# Mutations of a minibinder against an Rrf2 family transcriptional regulator

Target, an Rrf2 family transcriptional regulator from a Rhodothermales bacterium: MLCRSVFWTLYSSFVFSSAAQYAVRATAYLGSLEQDGFVPARSIAGELNIPPTFLSKVLRQLVDAGILSAYRGPTGGVRLARPASQVSVRQIVEAIDGDALFTECILGLPGCGNRKPCPMHEAWAVHRSALAEEFERQTVDTLSTAYTLGDLRLGP

Starting minibinder, 82 residues: MTKQQRLFFLIMMFFPAIFKEIERKGGSPEEKEELESDFLEALAYLRAEEYDEIVRLFEEIEKKFPESGKGYAKIFEAIVNQ

Folding the sequences together gives this model.
């Protein structure tokens, strides 16, 4: 029931790690550019006011996951490796933080669902599925479009 | 998942469940407005790590809406104490 901007405000405040937030912001920015060239990491860091060394680590993780392509050298940088519409927020979060949000029990109990379920098992399973669907529905393309229209903020 | 993430998700499950019970019972606009205010307070308490205030709020609400709210305060406390 949350509109897109309230959803992102709450989830960036309480759910996304700093690294995942930077990853989402960086990919959405790259998707908003109307060119196919490689973008230097320093340009991304400057535009989004992200610490350069931290951003470099995040970008490397995204390259390793096949979300970004990298080119080395004085004119090098990164760019999206796939069309913006084919890169979901779920993929970005999994590349940075793994799949805990989509697989773990709300109580942190091992083997939930293979034994007697925890008291919240069914309610959480419903909520977790809805979360996963929303993270899959939100793509770099949808975030970049919202950013360009001013409906979403990527920086402080 | 971190403790903060799990507590956030409990809040996000609790308040919509209570809202649905209010609607089923023909609740007043005043009850809906109070619940919205309570939701925003719960998020503010979570950011401030004032967990006892959230537990108290859950307990007060679940007394009025036990069908949907029962158990949330206890589960919230259990996660806080892990």
């Amino acid at each position: 029931m949350l509109c897109r901007s309230v959803f992102w405000t709450l989830y960036s405040s309480f759910v996304f790690s700093s690294a995942a937030q930077y990853a989402v912001r960086a990919t959405a920015y790259l998707g908003s550019l109307e060119q196919d060239g490689f973008v230097p990491a320093r340009s991304i860091a400057g535009e989004l006011n992200i610490p350069p060394t931290f951003l470099s680590k995040v970008l490397r993780q995204l390259v390793d996951a096949g979300i970004l392509s990298a080119y080395r050298g004085p004119t090098g940088g990164v760019r999206l490796a796939r069309p913006a519409s084919q890169v979901s927020v779920r993929q970005i979060v999994e590349a940075i933080d793994g799949d805990a949000l989509f697989t773990e029990c709300i109580l942190g109990l091992p083997g939930c669902g293979n034994r007697k379920p925890c008291p919240m098992h069914e309610a959480w399973a419903v909520h977790r599925s809805a979360l996963a669907e929303e993270f899959e529905r939100q793509t770099v393309d949808t975030l970049s479009t919202a950013y360009t229209l001013g409906d979403l903020r990527l920086g402080p | 998942m971190t403790k903060q993430q799990r507590l956030f998700f409990l809040i996000m499950m609790f308040f919509p469940a209570i809202f649905k019970e209010i609607e089923r019972k023909g609740g007043s606009p005043e009850e809906k407005e109070e619940l919205e205010s309570d939701f925003l307070e719960a998020l503010a308490y979570l950011r401030a790590e004032e967990y006892d205030e959230i537990v108290r709020l859950f307990e007060e609400i679940e007394k009025k809406f036990p069908e949907s709210g029962k158990g949330y305060a206890k589960i919230f406390e259990a996660i806080v104490n892990q």

The target site was largely hydrophobic. It comprised an N-terminal helix bearing Leu10, Tyr11, Ser13, Phe14 and Val15, a stretch from Ala100 into the Glu104–Gly108 loop, and a helical surface bearing Met120, Trp124, His127 and Leu131. The binder laid its N-terminus and helix 1 across this site, with helix 2 beside target Phe14 and helix 4 beside target Leu107 and Met120.

All structures and effects here were predicted, not measured, and real binding may differ. Each mutant was compared with its parent, the best design up to that point. Mutations always refer to the binder.

## Gln5Arg + Met12Leu

The predicted effect was strongly negative. Arg5 kept the glutamine's hydrogen bond to the target Val15 backbone and added one to target Phe14, while Leu12 packed against target Tyr11, where methionine had been peripheral. Elsewhere, binder Met1 lost packing with target Glu104, and binder Phe9 traded target Ile106 for His127. These shifts did not clearly explain so large a drop.

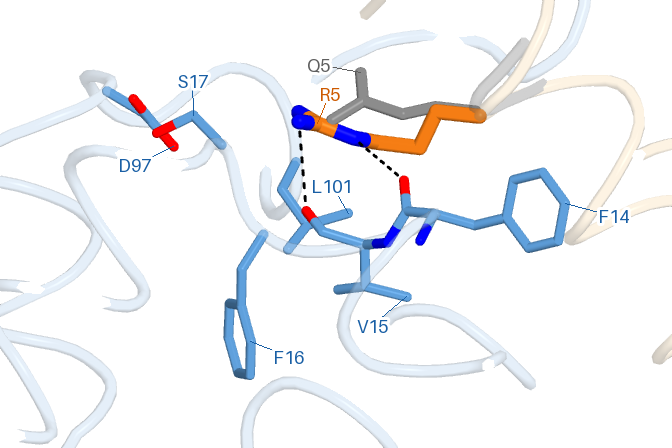
Gln5Arg near target Phe14 and Val15, with the old side chain gray, the new one orange and target residues blue. Here and below, any dashes link polar atoms that lie close in one sampled model; only those that persist from model to model count as bonds in the text.

## Gln5Ala + Arg6Phe

This mutant came out far behind in the prediction and could not be placed reliably on the target. In the parent, these helix 1 residues had hydrogen-bonded to the backbones of target Val15 and Leu107, respectively. Neither new side chain can do so, which may have loosened both attachments at once.

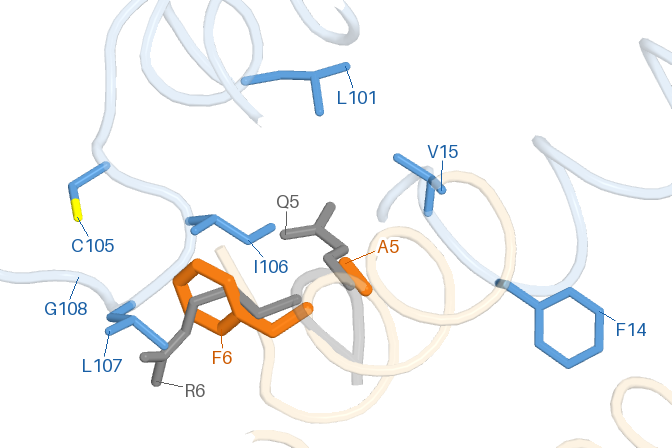
Gln5Ala + Arg6Phe near target Val15, Ile106 and Leu107.

## Phe8Leu + Phe9Lys

The pair was computed to be highly unfavorable, with no dependable binding mode. Binder Phe8 had covered target Leu10, Tyr11, Phe14 and Val15, while Phe9 had reached into a pocket that included target Leu101, Trp124 and Leu131. Burying a charged lysine there was probably costly, although the smaller Leu8 may also have contributed.

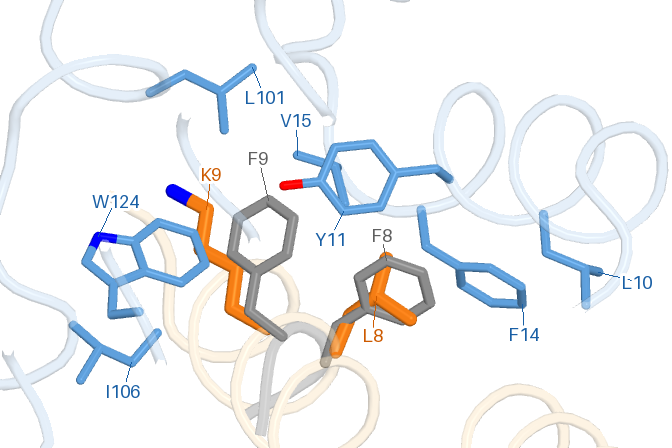
Phe8Leu + Phe9Lys near target Tyr11, Phe14, Leu101 and Trp124.

## Phe9Leu + Ala17Ser

Predicted binding was essentially unchanged, and the parent was kept. Leu9 retained target Leu101, Ile106 and Trp124 but no longer reached Tyr11, Val15 or Leu131. Binder position 17 made no persistent contact as either residue. A smaller hydrophobic side chain apparently sufficed in the pocket.

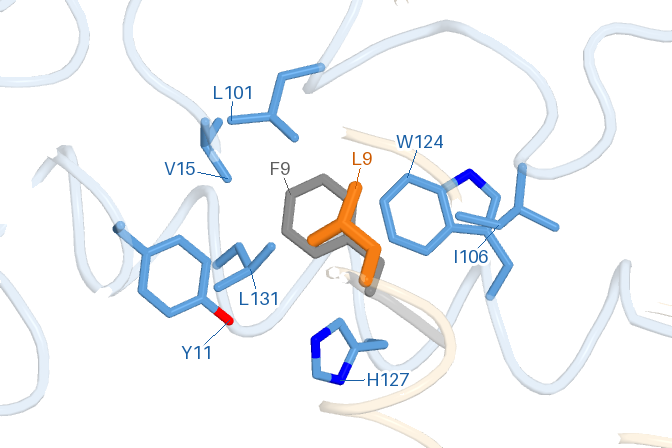
Phe9Leu near target Leu101, Ile106 and Trp124.

## Gln4Met + Phe9Leu

The prediction placed this mutant level with the parent, which was retained. Met4 packed against target Phe14, which glutamine had only grazed, and Leu9 again filled part of the pocket. The added nonpolar contact brought no evident net gain.

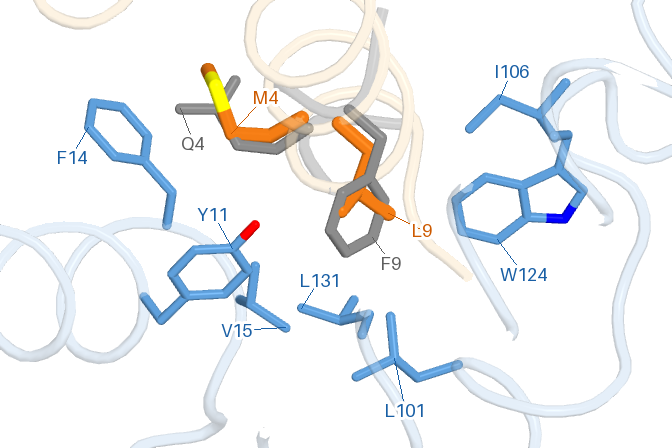
Gln4Met + Phe9Leu near target Phe14, Leu101 and Trp124.

## Met1Leu + Met12His

These mutations were predicted to diminish binding sharply. Leu1 kept target Leu101 and the backbone hydrogen bond to target Glu104, but lost methionine's contacts with Ala100, Ile106 and Trp124. His12 stayed as peripheral as Met12. The shorter, branched leucine may have lacked the reach needed at the binder's N-terminus.

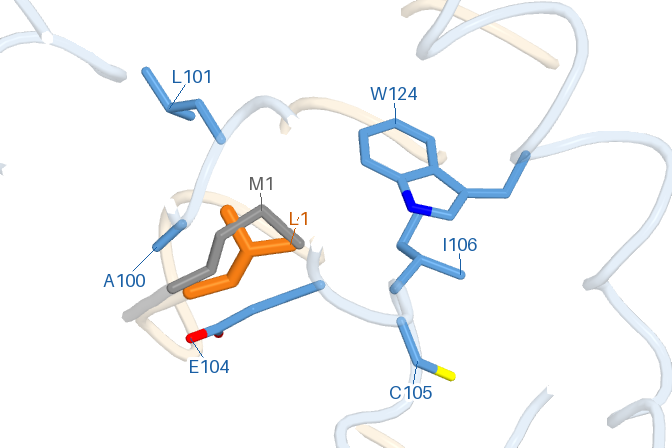
Met1Leu near target Ala100, Leu101, Glu104 and Trp124.

## Gln5Asn + Leu10Ala

The computed effect was unfavorable. Asn5 hydrogen-bonded to the backbones of target Phe14 and Val15 but lost glutamine's packing on Val15, and Ala10 largely gave up leucine's contact with target Ile106. Binder Arg6 moved its hydrogen bond from target Leu107 to Ile106. Shortening both side chains plausibly left helix 1 less snugly seated.

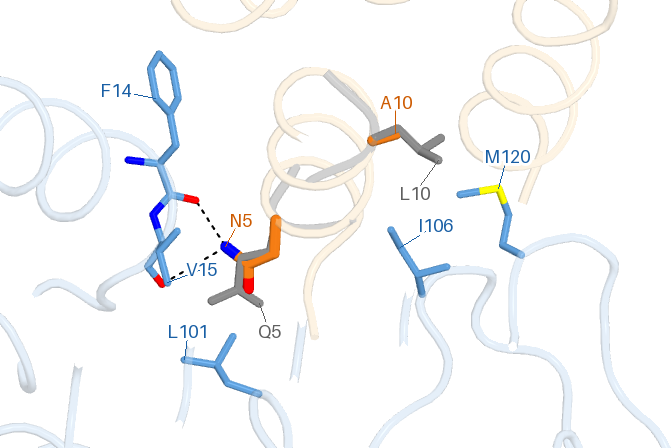
Gln5Asn + Leu10Ala near target Phe14, Val15 and Ile106.

## Arg6Leu + Phe8Tyr

The predicted effect was severely negative, and the position of the binder became uncertain. Leu6 could not reproduce arginine's hydrogen bond to the target Leu107 backbone, and Tyr8 brought a hydroxyl to a mostly nonpolar patch around target Phe14. Either could have been responsible.

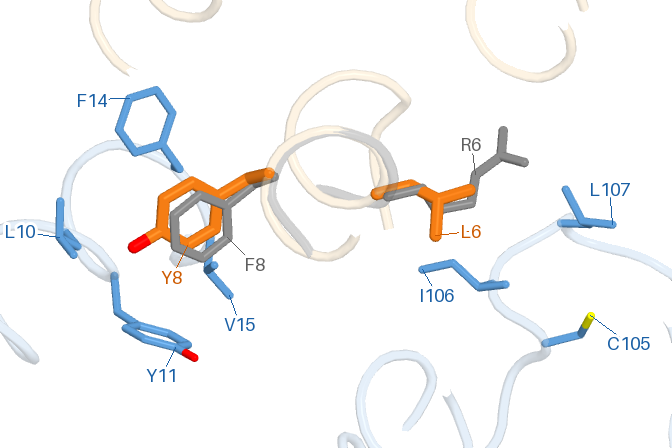
Arg6Leu + Phe8Tyr, laid onto the parent's pose, near target Phe14, Ile106 and Leu107.

## Met12Glu + Pro16Ile

This mutant came out ahead in the prediction and became the parent. Whereas Met12 had only brushed the target, Glu12 packed against target His127 and hydrogen-bonded to it, a pairing well suited to a carboxylate and an imidazole. Ile16 lay just within reach of the same histidine, and removing proline may have steadied helix 1. The two contributions were not separated.

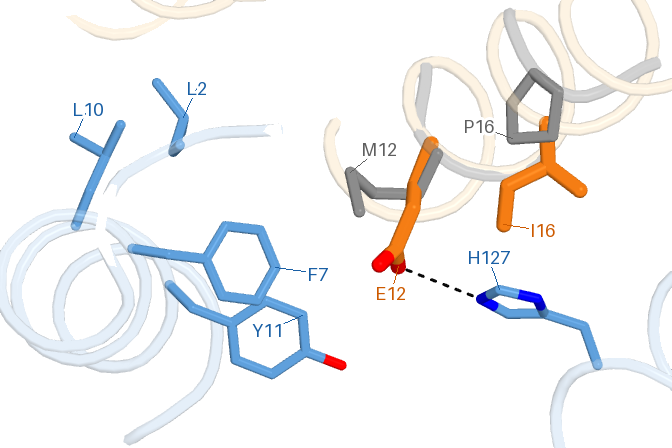
Met12Glu + Pro16Ile near target Tyr11 and His127.

## Phe9Leu + Ala78Phe

The computed effect was neutral, so neither mutation was adopted. Leu9 contacted target Tyr11 and Trp124 but lost Val15, Leu101 and Leu131. On helix 4, Phe78 reached target Leu107 and Leu109, where alanine had made no lasting contact, without a net benefit.

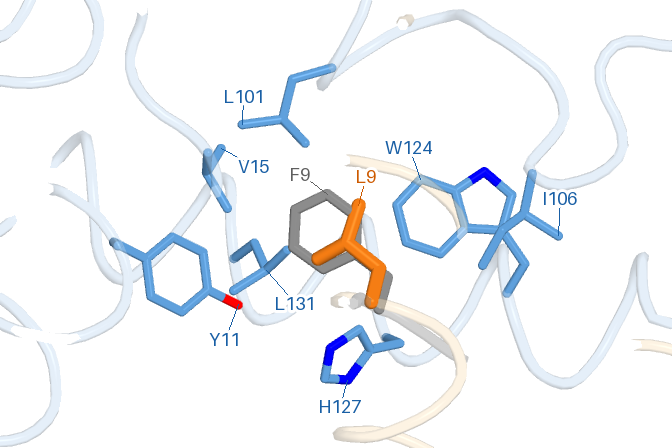
Phe9Leu near target Tyr11, Leu101 and Trp124.

## Glu12Met + Pro29Asp

This pair was predicted to diminish binding. Restoring methionine exchanged the hydrogen bond and packing with target His127 for contact with target Phe7. Binder position 29, on helix 2, stayed off the interface. Since Ile16 was still present, the result suggested that Glu12 mattered, though an indirect effect of Asp29 remained possible.

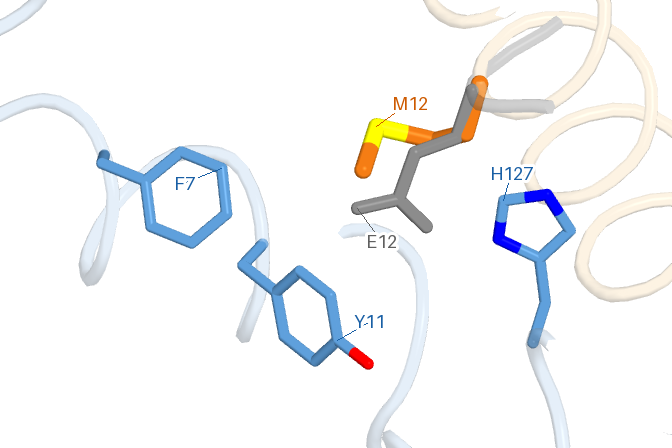
Glu12Met near target Phe7, Tyr11 and His127.

## Gln4Met + Phe9Leu in the Glu12/Ile16 parent

The pair again made no appreciable difference to predicted binding and was not carried forward. Met4 gained packing on target Phe14, while Leu9 contacted target Tyr11, Ile106 and Trp124, giving up Val15, Leu101 and Leu131. The pocket seemed to accept more than one hydrophobic arrangement.

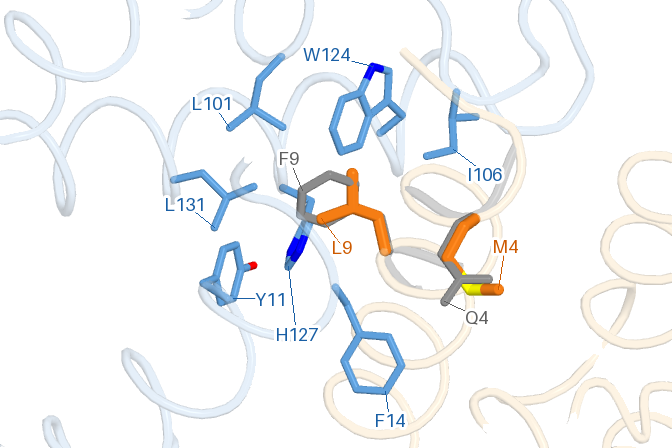
Gln4Met + Phe9Leu near target Tyr11, Phe14, Ile106 and Trp124.

## Arg6Tyr + Glu36Asp

The mutant fell far behind its parent in the prediction. Tyr6 still packed along target Ile106–Gly108, but hydrogen-bonded to target Glu104 instead of the Leu107 backbone. Binder Met1 lost packing with target Glu104 and Trp124, and Asp36 lost glutamate's faint contact with the target's N-terminus. All three Arg6 replacements had now accompanied large losses, suggesting that packing could not substitute for the guanidinium group's grip on the loop.

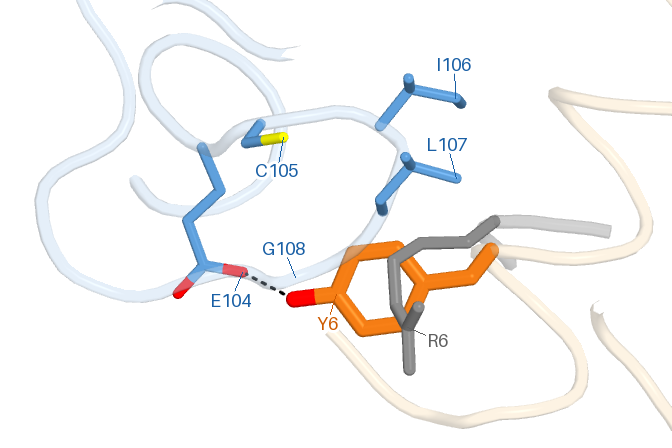
Arg6Tyr near target Glu104, Ile106, Leu107 and Gly108.

## Gln5Val + Phe8Trp

The predicted effect was negative. Val5 packed on target Val15 but could not hydrogen-bond to its backbone as glutamine had. Trp8 kept the phenylalanine's partners and also touched target Leu10. The lost hydrogen bond or the bulkier ring may have outweighed the extra packing.

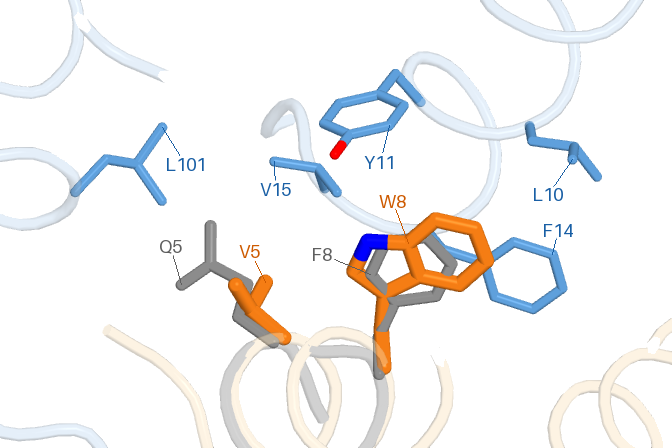
Gln5Val + Phe8Trp near target Leu10, Phe14 and Val15.

## Phe9Leu + Leu46Trp

This combination was computed to be unfavorable. Leu9 contacted target Ile106 and Trp124, covering less of the pocket than phenylalanine. Trp46, on helix 2, packed on target Phe14 as leucine had, but binder Leu43 lost that contact and Arg47 lost its hydrogen bond to target Ser13. Because other Leu9 mutants had been neutral, crowding by tryptophan was the likelier cause.

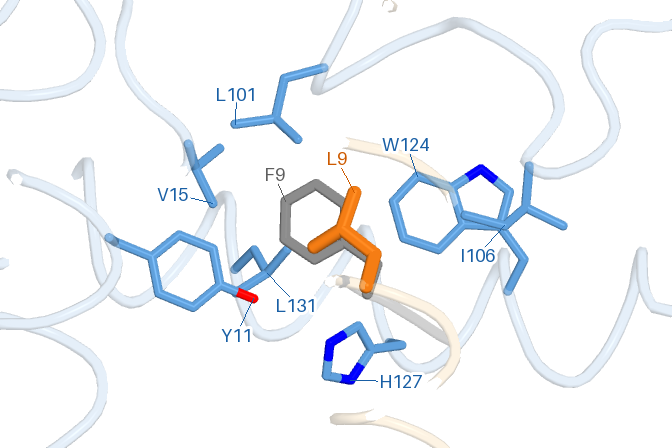
Phe9Leu near target Ile106 and Trp124.

## Leu10Tyr + Arg47Glu

A large loss of binding was predicted. Tyr10 packed against target Met120 rather than Ile106. Glu47 stayed against target Phe14 but lost arginine's hydrogen bond to target Ser13. The larger residue at position 10 or the reversed charge at 47 could have been at fault, and the contacts did not distinguish them.

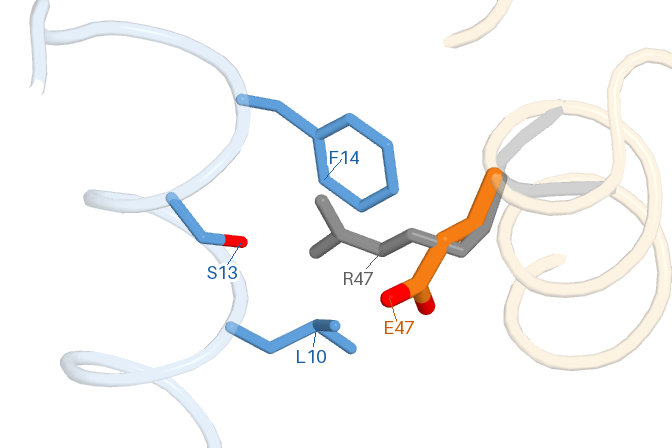
Arg47Glu near target Ser13 and Phe14.

## Phe8Met + Leu43His

This mutant came out behind in the prediction. Met8 touched target Leu10 and Phe14 but lost Tyr11 and Val15, suggesting that a flexible chain covered this patch less well than a ring. His43 kept leucine's contacts with target Leu10 and Phe14, though it put a polar group against them.

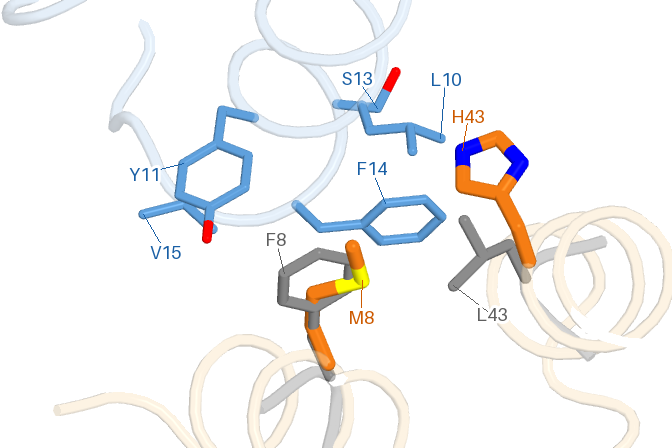
Phe8Met + Leu43His near target Leu10, Tyr11, Phe14 and Val15.

## Leu43Ala + Arg47Lys

These mutations were predicted to boost binding, and both were carried forward. Ala43 largely withdrew from target Leu10 and Phe14, while Lys47 kept the positive charge and Phe14 packing without the hydrogen bond to target Ser13. Binder Gln4, Phe8 and Phe9 gained packing on target Phe14, Leu10 and Tyr11, respectively. Less bulk on helix 2 may have let helix 1 settle, although similar gains had appeared in unfavorable mutants.

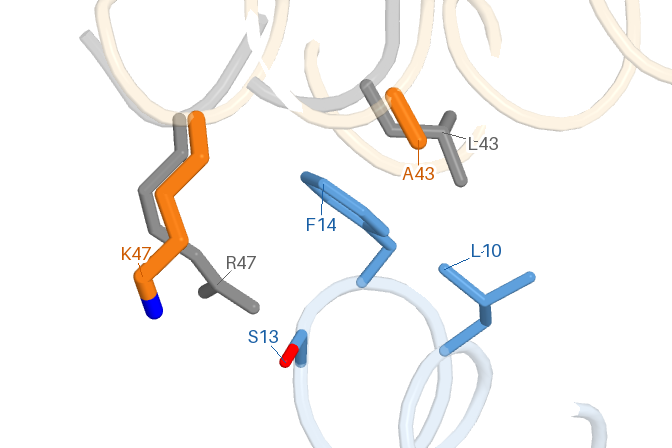
Leu43Ala + Arg47Lys near target Leu10, Ser13 and Phe14.

## Phe9Asn + Glu12Val

The pair was computed to be strongly unfavorable. Asn9 hydrogen-bonded to target Tyr11 and His127 but lost Val15, Leu101 and Leu131. Val12 packed on target Phe7 and His127, without the hydrogen bonds that Glu12 made to Tyr11 and His127 in this parent. Putting a polar group in the pocket and a nonpolar one at its rim probably suited neither location.

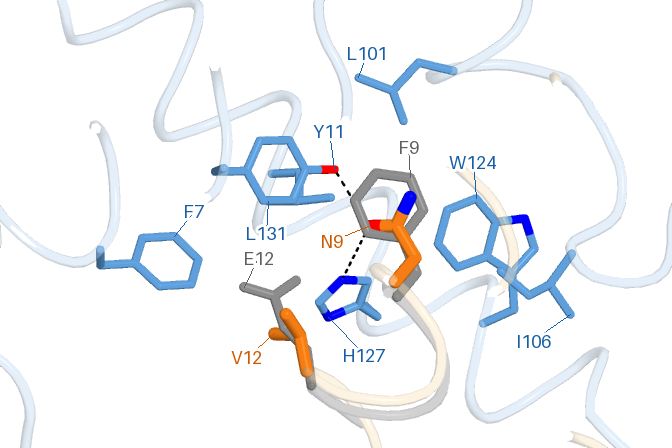
Phe9Asn + Glu12Val near target Tyr11, Trp124 and His127.

## Met12Glu + Pro16Ile + Leu43Ala + Arg47Lys

The best design carried these four mutations. It came out far ahead of the starting design in the prediction, with a confidently modelled interface.

Final sequence: MTKQQRLFFLIEMFFIAIFKEIERKGGSPEEKEELESDFLEAAAYLKAEEYDEIVRLFEEIEKKFPESGKGYAKIFEAIVNQ

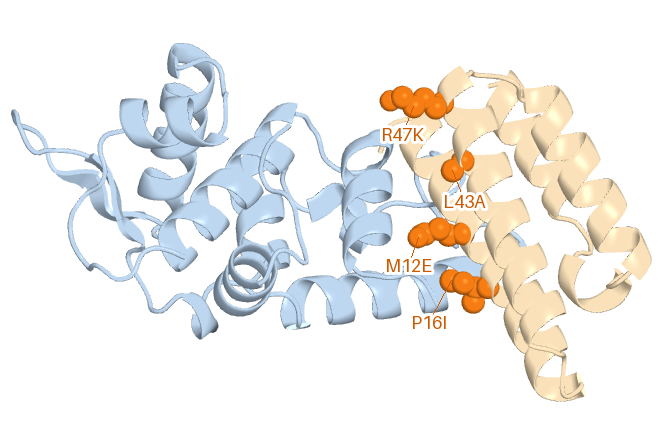
The final complex, with the target pale blue, the binder pale orange and side chains that differ from the start as orange spheres.

## What the predictions favored

Binder helix 1 and the N-terminus carried most of the interface. The predictions favored Met1 reaching toward target Leu101 and Trp124, Phe8 over the target's N-terminal helix, and phenylalanine or leucine at position 9. Around this hydrophobic center they favored specific hydrogen bonds: Gln5 to the target Val15 backbone, Arg6 to the target Leu107 backbone, and Glu12 to target His127 and Tyr11.

Binder Leu10 and Ile16 were retained, as were the unmutated Met13 against target Trp124 and the helix 4 contacts with target Leu107 and Met120. Beside target Phe14, the favored combination was a small Ala43, Leu46 and a positively charged Lys47, and the hydrogen bond to target Ser13 appeared dispensable.

The predictions argued against replacing Arg6, putting polar or charged residues at position 9, losing the carboxylate at 12, or adding bulk at 46. Extra hydrophobic contact at positions 4 and 78 brought no evident gain. Because every mutant carried two mutations, these preferences for individual positions remained inferences.